A tyrosine on a helix, with a leucine and an arginine about a turn away, offers a binder an aromatic ring, a greasy surface and a positive charge in one small patch. That patch belongs to our target, a DUF982 domain-containing protein.

Here is the target's sequence: MTQQLWNKPITVETRKPGQRLTIANTETATYYLLRNWPAKSHGIAFKNAKRTLISAHQGHVEALVARAAFLAALEESGIQIFEA

And here is our starting minibinder, 94 residues long: SINLVAYVRTKLGFFVFVFRDDKGKVEVAIVPEKDDPKDDDMVPAVIDVNKSPSAKMVVDGKEVIGTAKREGNRLIVTVSYDGRSETMTFTLPQ

Folding the sequences together gives this model.
């Protein structure tokens, strides 16, 4: 498994109101984190998710570990997750 | 639908990420490596290569300028900050 797929996708709202993005892999999670994260929400979990996602792209971290780190950052930031 | 084509850690204290979607749209994100509280209010500079060749942001009161130019299957990105610049070339997959 060379693609960093997640077994359960996460749907979130982007910074553009009403626009949603379904995140099913580390690449899309990295895009979202870099494009859509509220600036005031750069806490410890955000920094860990950024580092962990980069490590996953390098093959040093499992995809599910990166997903867990990303979820923790979403919780820290109060970003709403939507049912698909 | 969105792929990370490449990334590099610059010597200027920034990551450069290159994304491409299923339709061939190329975006370049320039992101500070450090998570400084003063930078928490800014959005990373994002270049939509087909719409605008440049983007700007401010870090530590100094302007960061990113430019991107596509020449065939190559993408040439320049980041300028605090009187310094770094130029990178990426090969875009077919």
């Amino acid at each position: 498994m060379t693609q960093q797929l997640w077994n359960k996708p996460i749907t979130v709202e982007t910074r553009k109101p009403g626009q949603r993005l379904t995140i099913a892999n580390t690449e899309t999670a990295t895009y979202y984190l870099l494009r859509n994260w509220p600036a005031k929400s750069h806490g410890i979990a955000f920094k860990n998710a950024k580092r962990t996602l980069i490590s996953a792209h390098q093959g040093h971290v499992e995809a599910l570990v990166a997903r867990a780190a990303f979820l923790a950052a979403l919780e820290e930031s109060g970003i709403q997750i939507f049912e698909a | 639908s969105i792929n990370l084509v490449a990334y590099v850690r610059t010597k200027l204290g920034f990551f450069v990420f290159v994304f491409r979607d299923d339709k061939g749209k190329v975006e370049v994100a320039i992101v500070p490596e450090k998570d400084d509280p003063k930078d928490d209010d800014m959005v990373p500079a994002v270049i939509d290569v087909n719409k605008s060749p440049s983007a700007k942001m401010v870090v530590d009161g100094k302007e960061v300028i990113g430019t991107a130019k596509r020449e065939g299957n190559r993408l040439i990105v320049t980041v300028s900050y605090d009187g310094r610049s770094e130029t990178m070339t990426f090969t875009l997959p077919q």

Every structure and binding effect I describe is a computed prediction, with no measurement behind it. The binder lays its strands across the target's helices, and each design makes its mutations in the running best binder.

We begin with p.Phe19Leu + p.Glu27Lys. The binder's Phe19, on strand 2, rests against target Tyr31 and Leu34, while its Glu27, on strand 3, hydrogen-bonds to that tyrosine and forms a salt bridge with target Arg35. If I had to sum up the prediction in a word, it'd be worse. No reliable binding arrangement emerges. Lysine might repel the arginine and leucine might pack less well, but I can't separate those effects. We keep the starting design.

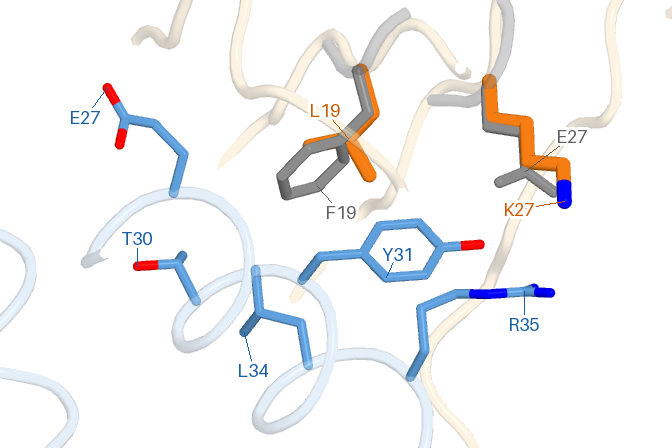
Here p.Phe19Leu + p.Glu27Lys is laid onto the earlier pose, with old side chains gray, new ones orange and target residues, including Tyr31, Leu34 and Arg35, blue. Each close-up shows one of several predicted models, with close polar atoms joined by dashes; the text goes by what most predictions agree on, which may be fewer bonds.

Next, p.Ala29Ile changes a strand 3 alanine that has no lasting contact with the target. Against the running best, it is predicted to make a far better binder. Isoleucine reaches target Tyr31, Leu34 and Arg35, although binder Phe19 gives up Leu34. The larger hydrophobic side chain probably fills space that alanine leaves empty. We carry it forward.

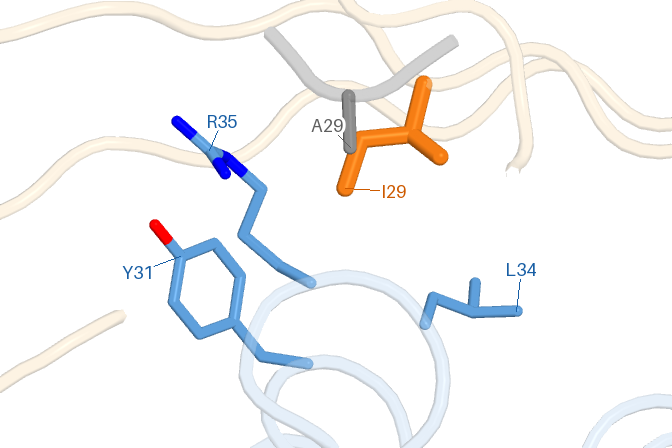
We see p.Ala29Ile beside target Tyr31, Leu34 and Arg35.

Now p.Glu27Asp shortens the binder's glutamate that engages target Tyr31 and Arg35. With it, the modelled binder may well hold on much as before. Aspartate loses some packing against the arginine but retains the hydrogen bond and salt bridge, which seem to matter more. The running best keeps glutamate.

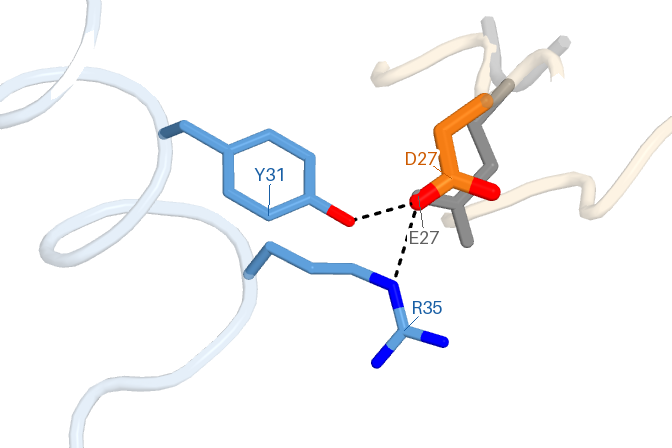
This is p.Glu27Asp with target Tyr31 and Arg35.

On strand 1, p.Ala6Ile enlarges an alanine with no consistent target partner. In a word, the prediction is worse. Isoleucine finds no partner either, but other contacts change: target Glu27 trades binder Leu4 for Val5, binder Tyr7 loses its hydrogen bond to target His57, and binder Ile29 leaves target Leu34. The bulk may disturb the interface indirectly, and alanine stays.

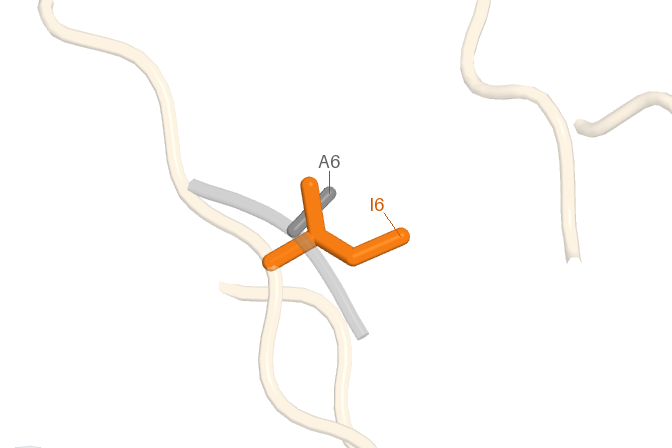
For p.Ala6Ile, the old binder is laid onto the new pose, with no target residue near enough to draw.

Consider p.Phe17Tyr + p.Phe19Leu, both on strand 2. Binder Phe17 lies against target Thr30, Leu34, Ile54 and His57, and binder Phe19 against target Tyr31. Compared with the running best, we expect a far poorer binder, with no dependable placement on the target. Burying a hydroxyl and removing a neighbouring ring could each be costly. Neither mutation is kept.

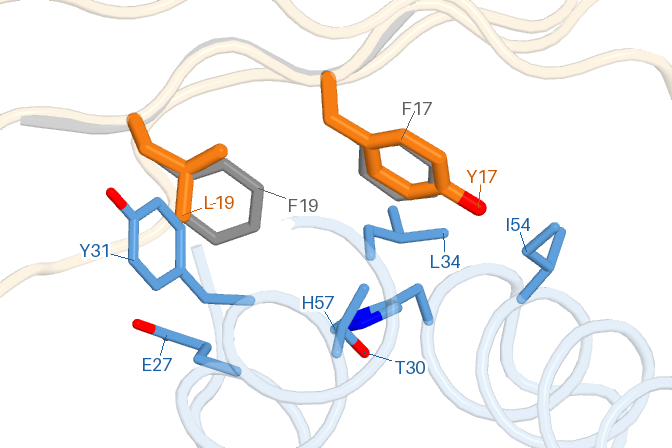
Laid onto the earlier pose, p.Phe17Tyr + p.Phe19Leu appears with target Thr30, Tyr31, Leu34, Ile54 and His57.

Back on strand 1, p.Tyr7Leu replaces a tyrosine that leans on target His57 and hydrogen-bonds to its backbone. With it, the binder is predicted to bind more avidly. Leucine keeps the packing without the hydrogen bond. Elsewhere, binder Ile2 gains target Thr28, binder Phe15 loses target Gln58, and binder Lys25 moves away from the like charge of target Arg35. Perhaps the smaller side chain lets the sheet settle more comfortably. This becomes the running best.

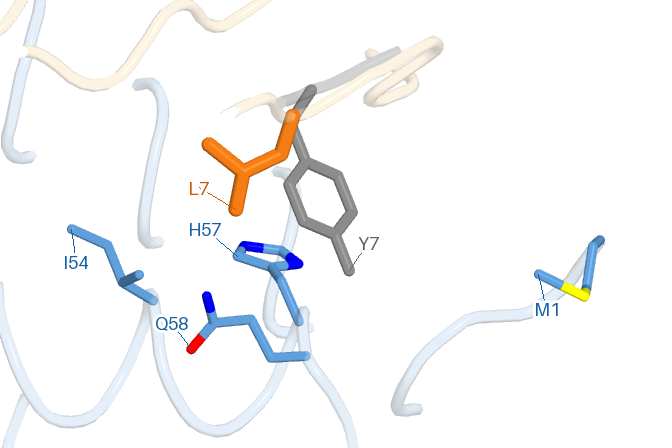
Around p.Tyr7Leu are target Met1, Ile54, His57 and Gln58.

Then p.Phe15Leu replaces the strand 2 ring that meets target Ile54. My one-word summary of this prediction is worse. Leucine only grazes Ile54, and new contacts from binder Leu4 and Phe19 apparently don't compensate, while binder Val31 also loses target Leu34. The ring's reach probably matters, and we keep it.

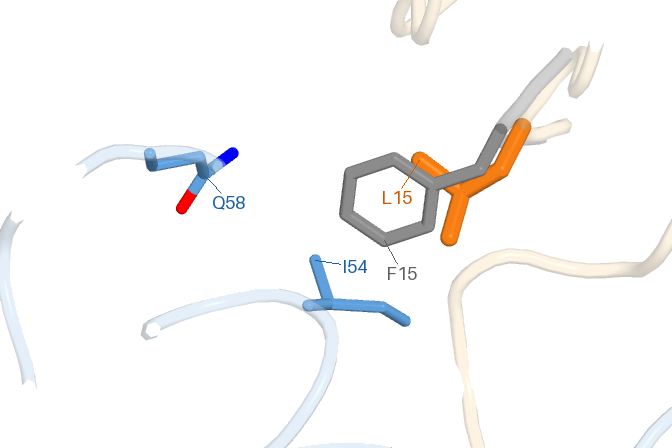
We see p.Phe15Leu with target Ile54 and Gln58.

What about p.Phe19Leu alone? This ring currently touches target Thr30 and Tyr31. Against the running best, the mutation is predicted to leave a far poorer binder. Leucine makes no persistent contact, binder Glu27 loses its hold on target Tyr31, and binder Ile2 loses target Thr28. I infer that the ring both packs against the helix and steadies neighbouring interactions. Phenylalanine stays.

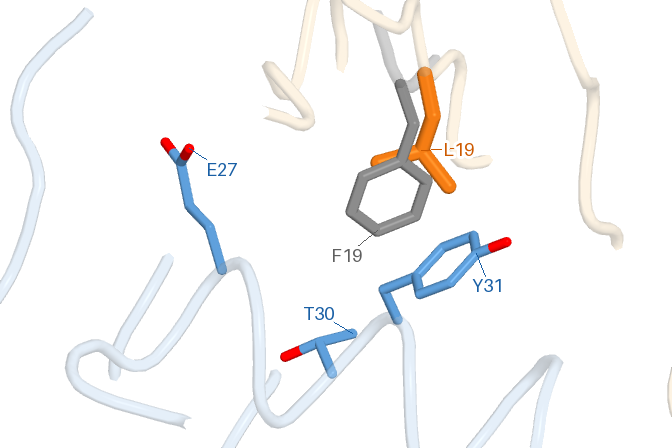
Here is p.Phe19Leu near target Glu27, Thr30 and Tyr31.

Over on strand 4, p.Val46Asn changes a valine lying against target Arg35. The computed binder may well bind just as before. Asparagine touches the same arginine, suggesting that this spot accepts a small polar side chain too. We don't carry it forward.

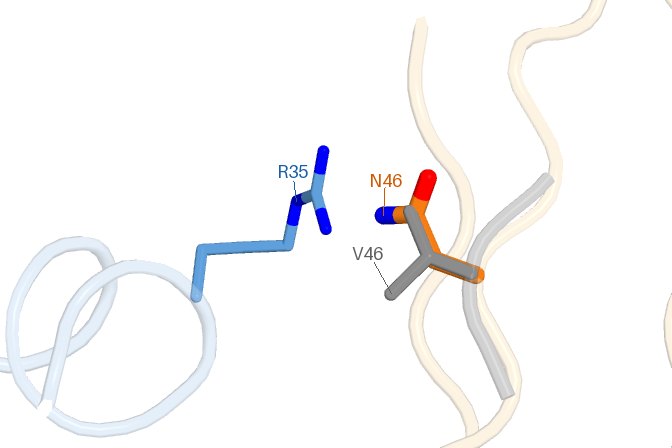
This view shows p.Val46Asn and target Arg35.

Our next design is p.Phe19Val + p.Ile29Thr. The phenylalanine contacts target Thr30 and Tyr31, and the isoleucine spans target Tyr31, Leu34 and Arg35. Put in a word, the prediction is worse. Valine has no stable contact, and threonine keeps only Arg35, adding a hydrogen bond to it. The binder shifts, its Asn3 engaging target Glu27 and Thr28 as its Ile2 and Leu4 lose packing. The new polar contacts probably can't replace the lost hydrophobic surface. We keep neither mutation.

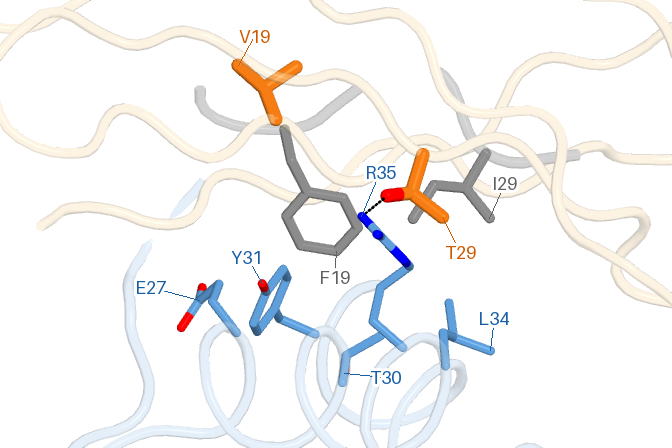
Target Glu27, Thr30, Tyr31, Leu34 and Arg35 accompany p.Phe19Val + p.Ile29Thr.

Take p.Phe17Glu + p.Asp36Gln. The ring sits on target Thr30, Leu34 and Ile54, while the loop aspartate just brushes target Lys47. Relative to the running best, predicted binding is far weaker. Glutamate only skims target Thr30, Ile54 and His57, glutamine still brushes the lysine, and binder Asp35 loses its salt bridge with target Lys50. I suspect the charge on a hydrophobic patch, though this pair doesn't isolate it. Both are dropped.

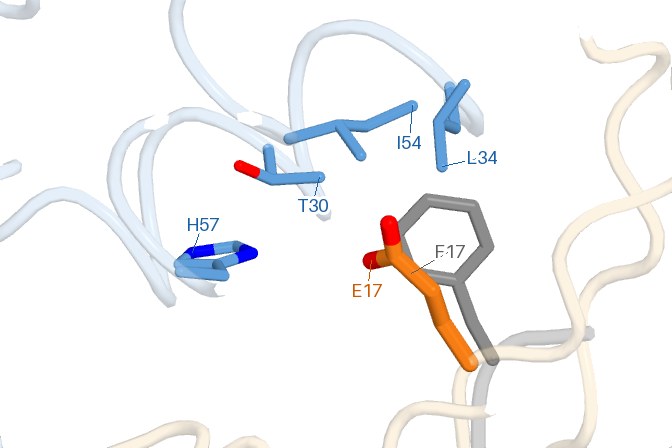
We see p.Phe17Glu with target Thr30, Leu34, Ile54 and His57.

Two acids shorten in p.Glu27Asp + p.Glu33Asp. The first engages target Tyr31 and Arg35, and the second, in a loop, has no regular partner. With these, the modelled binder may well bind less avidly. Binder Asp27 keeps those interactions and Asp33 gains none. Binder Lys25 approaches target Arg35, while binder Leu4 gains a backbone hydrogen bond to target Glu27. The contacts don't clearly explain the decline, and the running best stands.

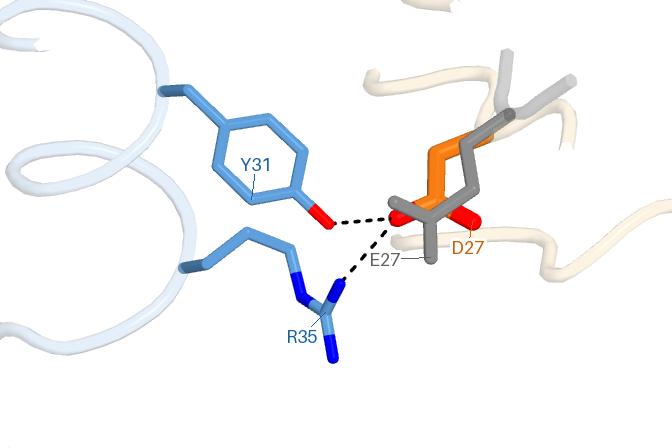
Here p.Glu27Asp appears beside target Tyr31 and Arg35.

In p.Ile2His + p.Ile29Met, the first isoleucine, on strand 1, touches target Thr28 and Tyr31, and the second covers target Tyr31, Leu34 and Arg35. My word for this prediction is neutral. Histidine loses the threonine but hydrogen-bonds to the tyrosine, and methionine keeps its predecessor's partners, so the exchange may be roughly even. Both isoleucines stay.

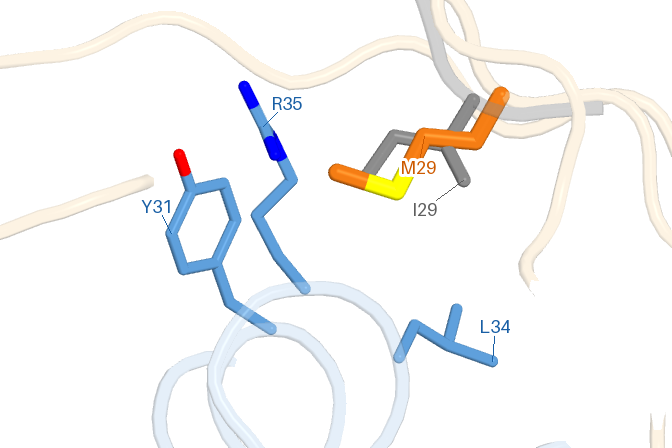
This is p.Ile29Met among target Tyr31, Leu34 and Arg35.

With p.Ile2Asn, we again replace the side chain touching target Thr28 and Tyr31. Against the running best, predicted binding is about unchanged. Asparagine retains only the tyrosine, while binder Leu4 gains a backbone hydrogen bond to target Glu27. The position seems tolerant, and we continue with isoleucine.

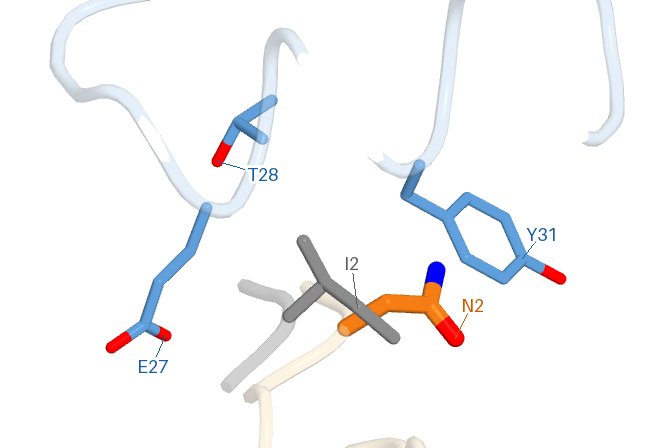
Around p.Ile2Asn are target Glu27, Thr28 and Tyr31.

Next, p.Asp39Ser alters a loop residue in glancing contact with target Lys47. The binder may well, by prediction, bind much as it did. There is a new backbone hydrogen bond to that lysine, but binder Lys25 draws near target Arg35, and these effects might cancel. The mutation isn't retained.

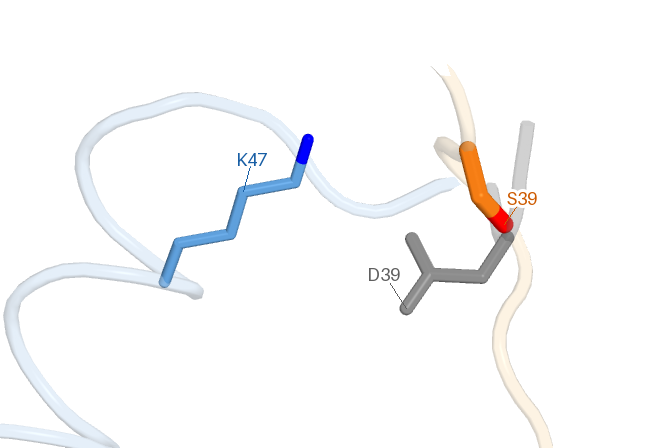
We see p.Asp39Ser next to target Lys47.

Now consider p.Asn3His + p.Val31Thr. The strand 1 asparagine grazes target Glu27, and the strand 3 valine rests on target Leu34 and Lys50. If I sum up the prediction in a word, it's better. Histidine still only grazes its partner. Threonine preserves valine's packing and hydrogen-bonds to Lys50, while binder Pro32 and Leu4 gain backbone hydrogen bonds to target Lys50 and Glu27, respectively. Binder Lys25 also nears target Arg35. A hydroxyl on a valine-shaped side chain is a plausible explanation, but neither mutation is tested alone. Both enter the running best.

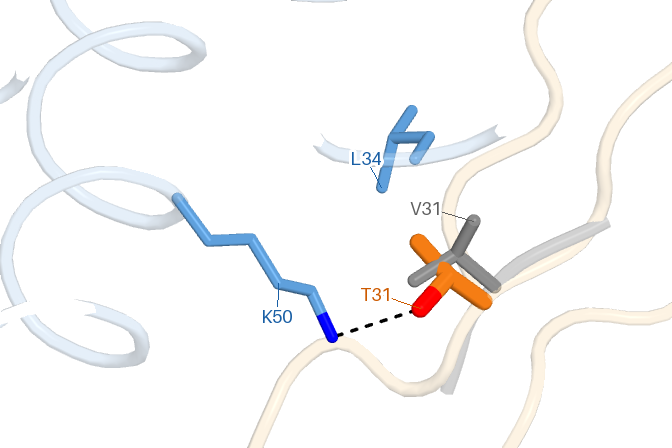
Here is p.Val31Thr with target Leu34 and Lys50.

In p.Leu7Arg + p.Phe17Ile, we change the leucine on target His57 and the ring on target Thr30, Leu34 and Ile54. Against the running best, this is predicted to make a far poorer binder. Arginine makes a salt bridge with target Glu27 and hydrogen bonds to the backbones of target Thr2 and His57. But the binder shifts, its Ile17 meeting target Glu27 and its Phe15 leaving target Ile54. Losing the hydrophobic patch probably outweighs the polar gains, and we keep neither.

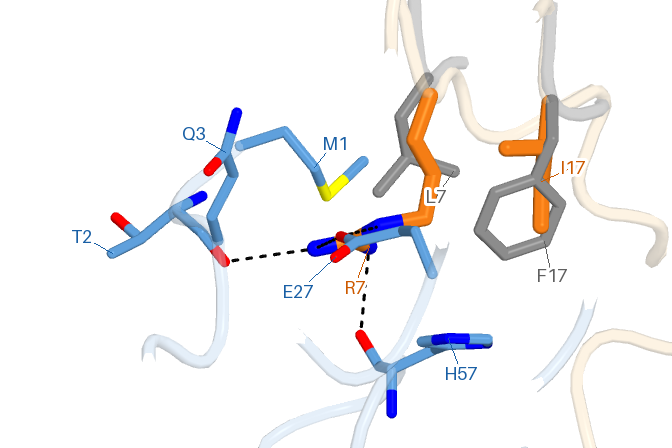
With the old binder laid onto the new pose, p.Leu7Arg + p.Phe17Ile appears near target Met1, Thr2, Gln3, Glu27 and His57.

We return to p.Glu27Asp in this background, where the glutamate still engages target Tyr31 and Arg35. The modelled binder may well bind about as before. Aspartate preserves those interactions, which likely explains the tolerance, and binder Asp39 and Asp40 add contacts with target Lys47 and His42, respectively. Glutamate remains.

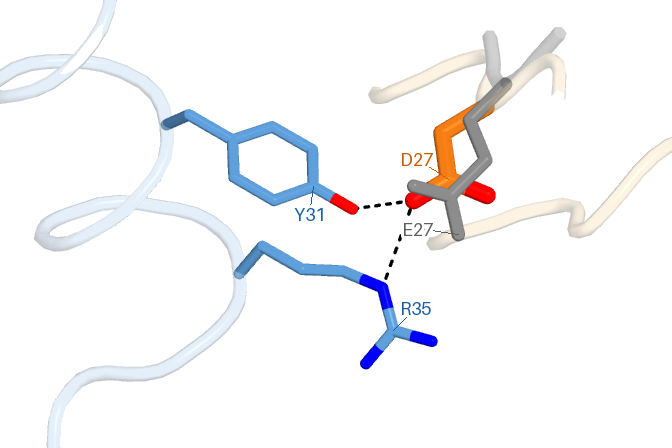
Target Tyr31 and Arg35 are drawn with p.Glu27Asp.

On its own, p.Ile29Met replaces the isoleucine spanning target Tyr31, Leu34 and Arg35. In a word, the prediction is neutral. Methionine covers the same residues, binder Phe19 regains target Leu34, and some loop contacts rearrange. Either hydrophobic side chain seems to fill the space, and isoleucine stays.

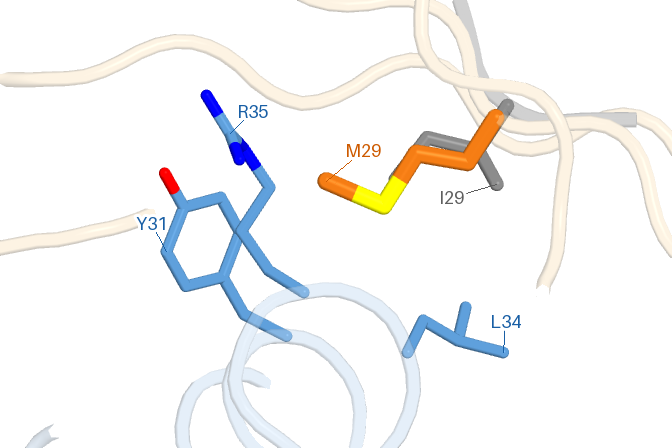
We see p.Ile29Met against target Tyr31, Leu34 and Arg35.

So the best design overall carries p.Asn3His + p.Tyr7Leu + p.Ala29Ile + p.Val31Thr, with a confidently modelled interface and far better predicted binding than the start.

Here is its sequence: SIHLVALVRTKLGFFVFVFRDDKGKVEVIITPEKDDPKDDDMVPAVIDVNKSPSAKMVVDGKEVIGTAKREGNRLIVTVSYDGRSETMTFTLPQ

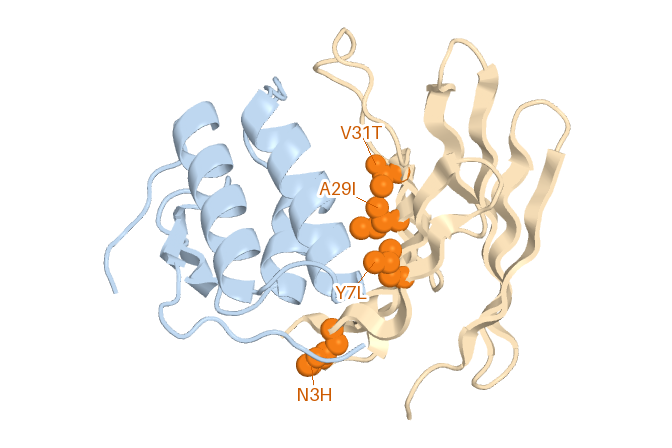
The whole complex shows the target in pale blue, the binder in pale orange and side chains that differ from the start as orange spheres.

What, then, does this target want? The predictions favor a hydrophobic centre, with binder Phe15, Phe17 and Phe19 covering target Thr30, Tyr31, Leu34 and Ile54, and isoleucine or methionine at binder position 29 reaching target Tyr31, Leu34 and Arg35. Beside target His57, they prefer leucine to tyrosine at binder position 7.

Around that centre, the favored designs offer polar partners: an acid at binder position 27 for target Tyr31 and Arg35, loop aspartates for target Lys47 and Lys50, and binder Thr31 for Lys50, though its benefit is seen only together with binder His3. Binder positions 2, 39 and 46 tolerate the polar replacements tried. The predictions argue against shrinking the phenylalanines or crowding binder position 6 and, on the weaker evidence of paired mutations, against a polar group at binder position 17 or a positive charge at 27.